A surface rich in leucine and valine poses a particular chemical problem: its side chains offer no charges to pair with and no hydrogen bonds to aim at, so a binder has to recognize it largely by shape. The site studied here, on dTMP kinase from Acetobacteraceae, was such a surface, spanning helix, strand and loop, with a few polar residues mixed in. All structures and binding effects described here were predicted by computation, and none was measured in a laboratory.

Target sequence: MTKGLFVTLEGSEGVGKSTQLRLLQSALASLGHDVLTTREPGGSPGAEDLRQLLLFGKNPLSLRSEILTHFAARADHLDNMITPALARGQIVVCDRFTDSTMAYQGYGRAEGDPDVLDLIARLQNQLGQDPDVTFLLEAPRNVARLRLAARGAPVDRYEQSDE

Starting nanobody (VHH) sequence: QVQLVESGGGLVQAGASLRLSCAASGSIDDDNIVGIGWYRQAPGKQRELVAAIVVILGITNYADSVKGRFTISRDRAKNMVYLQMNSLKPEDTAVYYCNFLFLLDSGPENSWGQGTQVTVSS

Computed backbone of the complex, before any changes:
């Protein structure tokens, strides 16, 4: 049984990310791979409901609540979409994952508070599914280029290209 | 501009082995390579993927018809790509093409060689 491959796409929000995702999917398909694309927060129906709360909810969430809600959505997305696809041997390319939570909530909102970084890390450990490959988008605003990151290696978020 | 030249084809008996080579030259930026592959086209048929190295993911892919018999490999230092073909069958008869798939700022771009003929007689 061929095991699938879990690929994540990280980097700044901007032009070209969804285009690069489609180009990557097409390139991998031409090499004979069945590719499922998705994104976070969202993907599965339950995660899409939580996405609406996170992005468009009327009231602010506490930082801890925001992190936990991201991980609730992530768990539903893994359980109902990503893990089954990987079991079928598909390559899953997911736009954002826990590295985004670490960047935005950990280093952003929490300003690198070690207790918050530790919370995010422990939540990720409970999920039990890490990316096999992470691409970092480094591009001028109108052009995007994928850059490979080593599987499992910490990525210094301050080294990422930001437009 | 990447230029690809295949070699190593020929006429062989069923059960024999051949090793195809693909010499790559020109401006090659490994950071842009998505995949490197061998395709084949028999007369009157569509070109089909035989084997690929998915460089950005570090995995390989083989057509079912060649699994266990063919092996793709790359010598990065020499800019060479190989296809080792063992236990050849008459249905392996085709023109074999080397391919590099790049993902450039302008989008995906394939580079193809001119092909090398492999003929397997029964």
């Amino acid at each position: 049984m061929t095991k699938g491959l879990f690929v994540t796409l990280e980097g700044s929000e901007g032009v070209g990310k969804s285009t690069q995702l489609r180009l990557l999917q097409s390139a991998l398909a031409s090499l004979g791979h069945d590719v499922l694309t998705t994104r976070e927060p969202g993907g599965s129906p339950g995660a899409e409901d939580l996405r609406q709360l996170l992005l468009f909810g009327k009231n602010p969430l506490s930082l801890r609540s925001e992190i936990l809600t991201h991980f609730a959505a992530r768990a539903d997305h893994l359980d109902n979409m990503i893990t089954p696809a990987l079991a079928r041997g598909q390559i899953v390319v997911c736009d954002r994952f826990t590295d985004s939570t670490m960047a935005y909530q950990g280093y952003g909102r929490a300003e690198g508070d070690p207790d918050v970084l530790d919370l995010i890390a422990r939540l990720q450990n409970q999920l039990g599914q890490d990316p096999d490959v992470t691409f970092l988008l480094e591009a001028p605003r109108n052009v995007a280029r994928l850059r490979l990151a080593a599987r499992g290696a910490p990525v210094d978020r301050y080294e990422q290209s930001d437009e | 501009q990447v230029q690809l030249v295949e070699s190593g084809g020929g006429l062989v008996q069923a059960g024999a082995s051949l090793r195809l080579s693909c010499a790559a030259s020109g401006s090659i930026d490994d950071d842009n390579i998505v995949g490197i592959g061998w395709y084949r086209q028999a007369p009157g048929k569509q070109r089909e993927l035989v084997a690929a190295i998915v460089v950005i993911l570090g995995i390989t892919n083989y057509a079912d018809s060649v699994k266990g018999r063919f092996t793709i490999s790359r010598d990065r230092a020499k800019n060479m790509v190989y296809l080792q073909m063992n236990s050849l069958k008459p249905e392996d008869t085709a023109v074999y093409y080397c391919n590099f798939l790049f993902l450039l700022d302008s989008g995906p771009e394939n580079s193809w060689g001119q092909g090398t003929q492999v003929t397997v007689s029964s």

Residues were numbered sequentially along each chain, without an antibody numbering scheme. Every swap was made in the nanobody, on the best design so far, and compared with it.

The first design carried D105->N in CDR3, where the aspartate only grazed target V143 and A144. It ranked far lower, and the complex could no longer be modelled with confidence. Asparagine keeps the shape but removes the charge, so that charge may have mattered, although such faint contacts did not explain why.

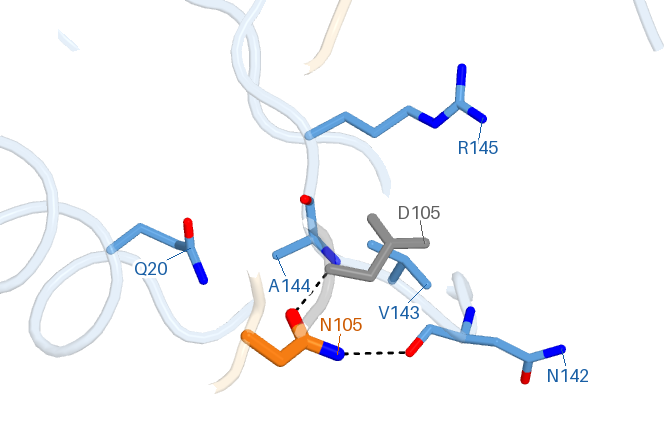
D105->N near target Q20, V143 and A144, with the old side chain in gray, the new one in orange and target residues in blue. Throughout, dashed lines are the polar contacts of just the one model drawn; the discussion ignores those that don't recur across predictions.

V54->D replaced a CDR2 valine that rested against target L31 and H33. The swap was predicted to diminish binding, and no reliable arrangement of the two proteins emerged. Pressing a carboxylate against leucine would strip away its water with little in return, a likely source of the loss.

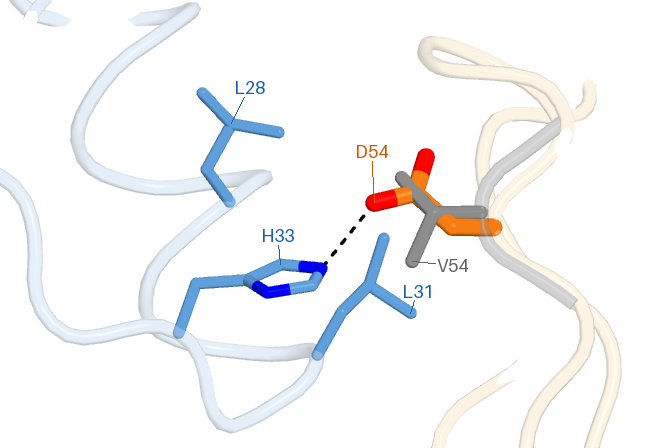
V54->D with target L28, L31 and H33.

Next came L103->I + D105->E, both in CDR3. The leucine lay against target L23, and the aspartate brushed V143 and A144. The predicted loss was large, and the nanobody's placement became uncertain. Moving a branch point and lengthening an acid might each have disturbed the loop, but this design could not separate them.

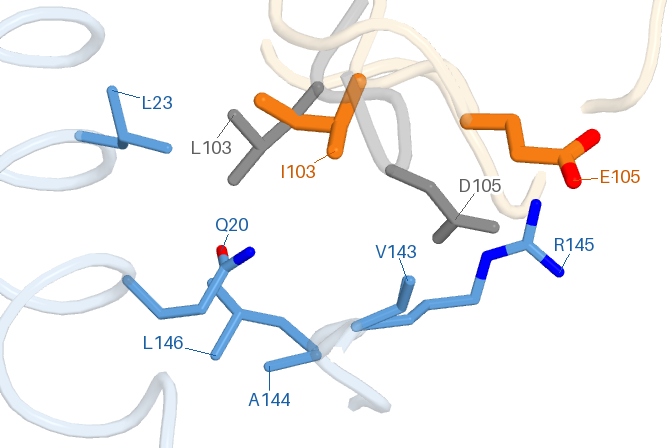
L103->I + D105->E, laid onto the earlier design's pose, with target Q20, L23, V143 and A144.

I33->L altered a CDR1 residue with no lasting contact to the target. This design ranked higher and became the best design so far. The leucine made no steady contact either, but nanobody A52 now met target L31, and nanobody N61 gained a hydrogen bond to the backbone of target G32, while nanobody V34 loosened from target A27. The benefit was probably indirect, through a shift in how the loops sat.

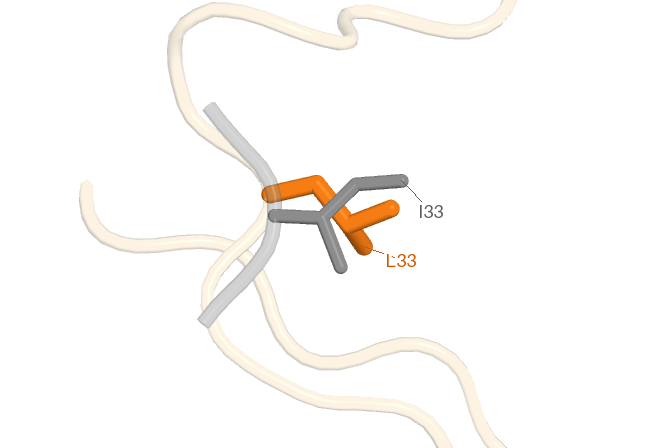
I33->L, with no target residue close enough to be drawn.

With L33 carried forward, I59->W + D105->Q followed. I59 in CDR2 leaned on target H33, and D105 now lightly touched target Q20 and L23. The pair was expected to hurt badly and gave no trustworthy complex. The bulky indole may have crowded the histidine, or losing the acid may again have been costly.

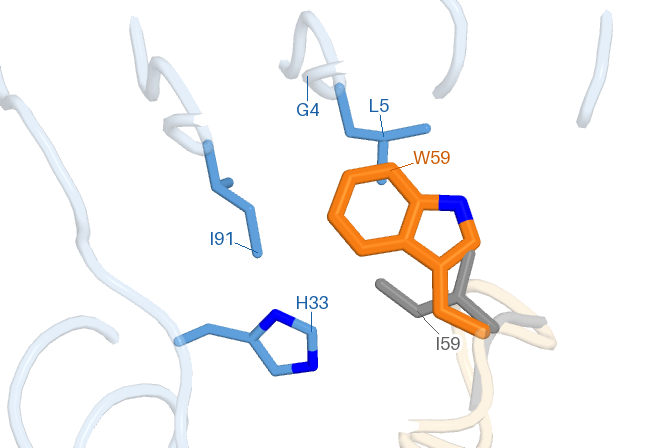
I59->W, laid onto the earlier design's pose, with target L5, H33 and I91.

L104->Y put a phenol at a CDR3 position that just reached target L23. The ranking stayed about level, and the swap was not kept. Tyrosine made the same marginal contact, suggesting that this side chain contributed little. Nanobody D105 picked up a hydrogen bond to target Q20, with no evident net benefit.

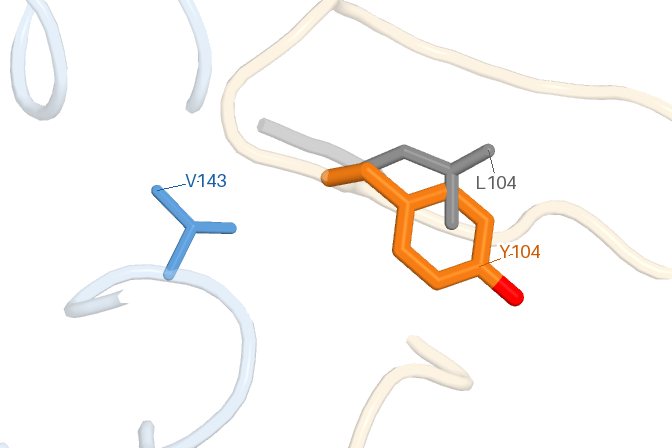
L104->Y with target V143.

L57->M + L104->F combined changes in CDR2 and CDR3. L57 nestled among target L5, L28, V133 and F135, whereas L104 only skimmed L23. Predicted binding fell sharply, leaving the contacts unresolved. A flexible, unbranched methionine might have filled that hydrophobic cluster less well, though the pair alone could not establish this.

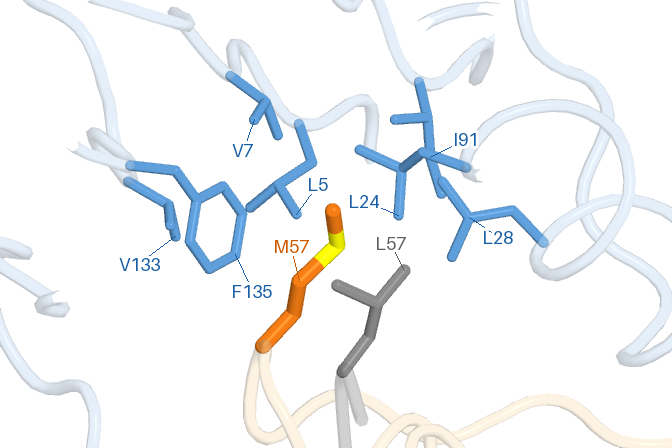
L57->M with target L5, V7, L28, V133 and F135.

L103->I was then tried by itself, changing the residue that lay against target L23. It ranked much lower, with no dependable binding geometry. Isoleucine is as hydrophobic as leucine but branches closer to the backbone, which the loop, as it then stood, may have accommodated poorly.

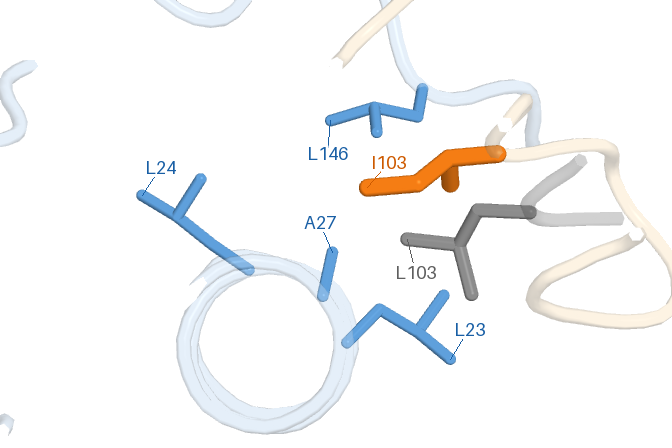
L103->I with target L23, L24 and A27.

In V34->I + L103->I, the same swap was joined by a change in CDR1, where the valine glanced off target A27 and L31. A large loss was predicted, and again the complex was poorly defined. L103->I alone had been enough for such a drop, so little could be learned about V34->I except that it offered no rescue.

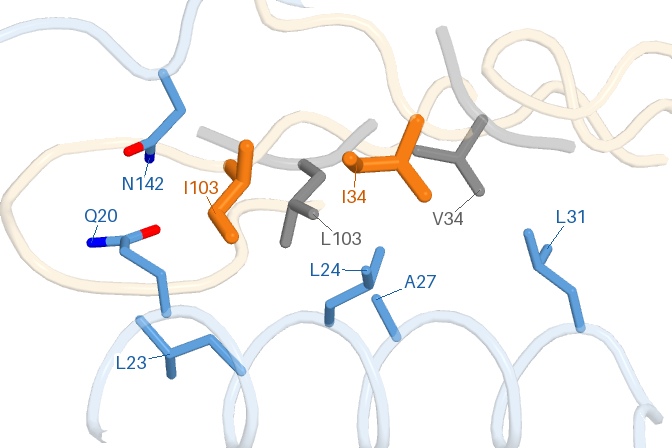
V34->I + L103->I with target L23, L24, A27 and L31.

I56->L changed a CDR2 side chain in contact with target F135 and L146. Predicted binding was essentially unchanged, and the isoleucine stayed. Leucine held on to F135 but gave up L146, which suggested that either isomer could cover the aromatic ring adequately.

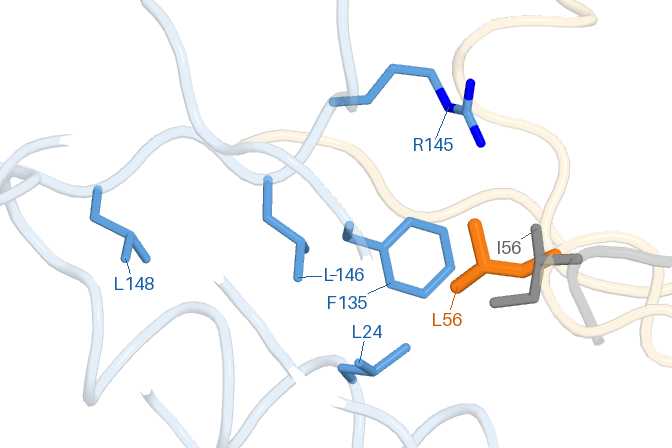
I56->L with target F135 and L146.

G35->F + G58->N gave side chains to two glycines. G35 in CDR1 sat just within reach of target L31, and G58 in CDR2 had no persistent partner. The design ranked far lower and could not be placed convincingly on the target. The phenyl ring may have lacked room, or either swap may have restricted the backbone.

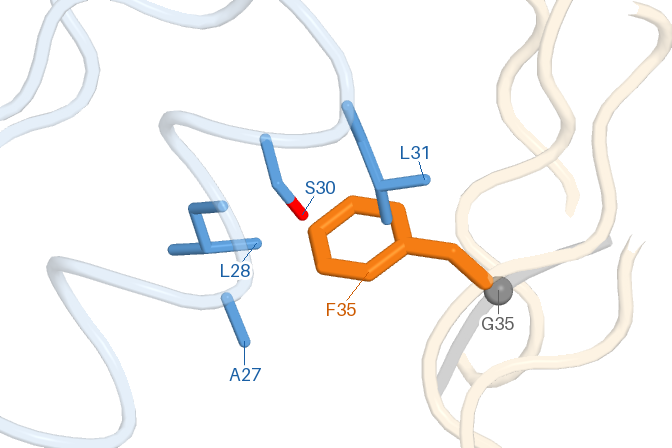
G35->F, laid onto the earlier design's pose, with target A27, L28, S30 and L31.

L104->F on its own revisited the leucine that skimmed target L23. It was expected neither to help nor to hurt appreciably, and was set aside. Phenylalanine touched L23 just as lightly. This tolerance pointed to L57->M as the likelier cause of the loss when the two were combined.

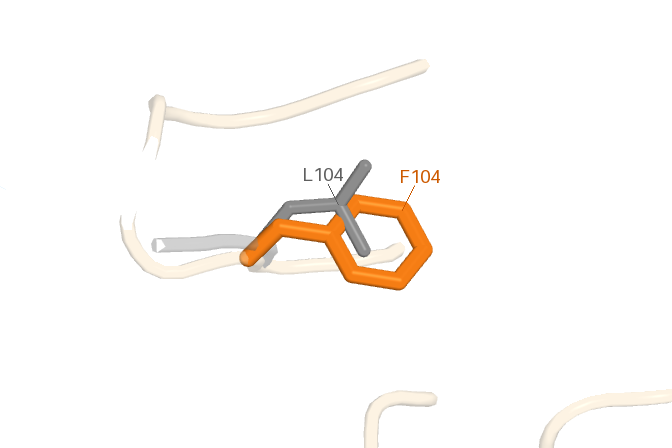
L104->F, with no target residue close enough to be drawn.

G58->R placed a long, charged side chain at the CDR2 glycine that lacked a steady contact. It ranked about the same and was not adopted. The arginine merely brushed target L148. Glycine thus seemed dispensable here, shifting suspicion for the earlier double-glycine loss toward G35->F, although asparagine was never tested alone.

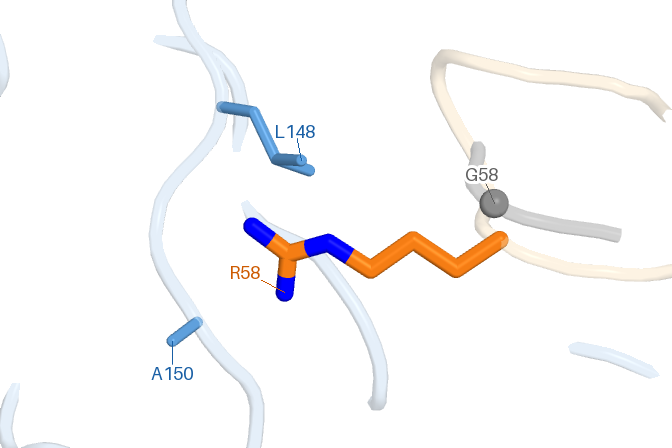
G58->R with target L148 and A150.

P108->I replaced a CDR3 proline that by then made only slight contact with target L23 and S26. The swap was predicted to boost binding and joined L33 in the best design so far. Isoleucine settled against target S26 and A27. Their small side chains probably left room for a branched hydrocarbon, and removing the proline ring may also have freed the loop.

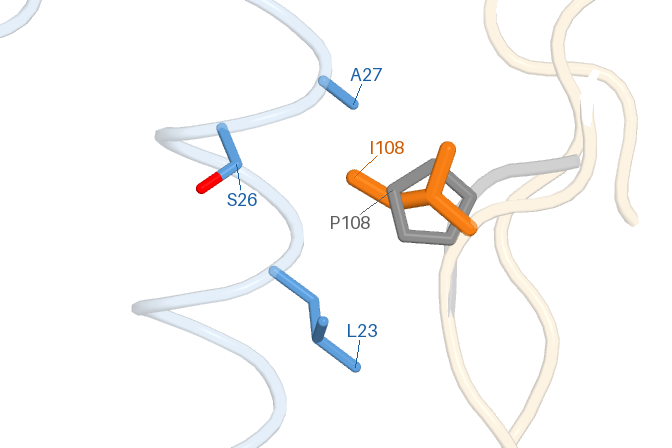
P108->I with target L23, S26 and A27.

On that background came L103->I + S106->D in CDR3. L103 now contacted target L23 and L24, while S106 had no stable partner. The result was a predicted gain, and both swaps were kept. I103 retained those contacts and added A27, and D106 grazed L23. In CDR2, V54 reached target L28 and L57 reached target V7. Since L103->I had ranked far lower before, its effect apparently depended on its neighbors: I108, D106 or both may have reshaped the loop to accept it. Neither swap could be credited alone.

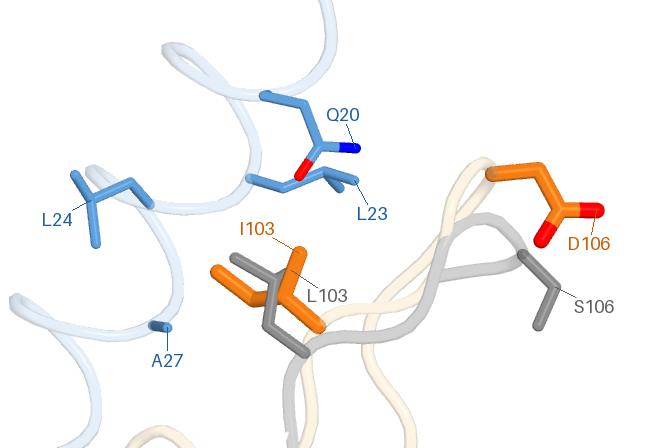
L103->I + S106->D with target Q20, L23, L24 and A27.

That design was the best overall, carrying I33->L + L103->I + S106->D + P108->I. It ranked far higher than the start, and its interface was predicted with moderate confidence.

Final nanobody sequence: QVQLVESGGGLVQAGASLRLSCAASGSIDDDNLVGIGWYRQAPGKQRELVAAIVVILGITNYADSVKGRFTISRDRAKNMVYLQMNSLKPEDTAVYYCNFLFILDDGIENSWGQGTQVTVSS

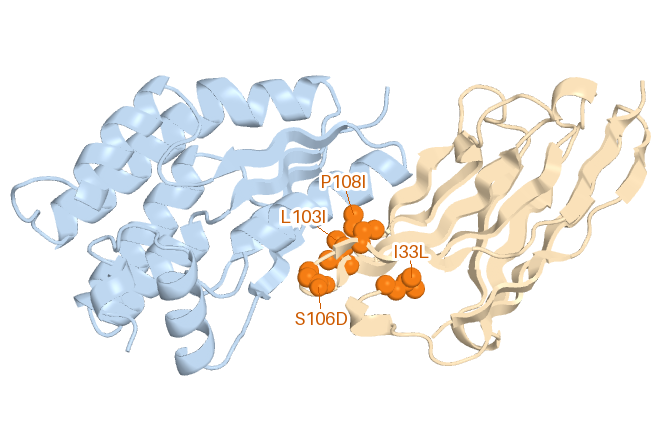
The final complex, with the target in pale blue, the nanobody in pale orange and side chains that differ from the start as orange spheres.

Taken together, the predictions favored aliphatic side chains across this site. In CDR2, leucine at 57 filled the cluster of target L5, V7, L28, V133 and F135, valine at 54 covered L28 and L31, and either isoleucine or leucine at 56 met F135. Nanobody L49, A52 and L101 also surrounded target L31, and I59 lay against H33. In CDR3, isoleucine was favored at 108, against target S26 and A27, while isoleucine at 103, against L23, L24 and A27, was favored only alongside I108 and D106.

The modelled hydrogen bonds all involved backbone atoms: nanobody Y39 bonded to the main chain of target S30, N61 to that of L31 and G32, and the main chain of nanobody residues 104 and 105 to target Q20. The predictions favored leucine at 33 and retaining aspartate at 105, while 104 tolerated aromatic rings and 58 tolerated arginine. They argued against an acid at 54 and, less certainly because those swaps came in pairs, against methionine at 57 and large rings at 35 and 59.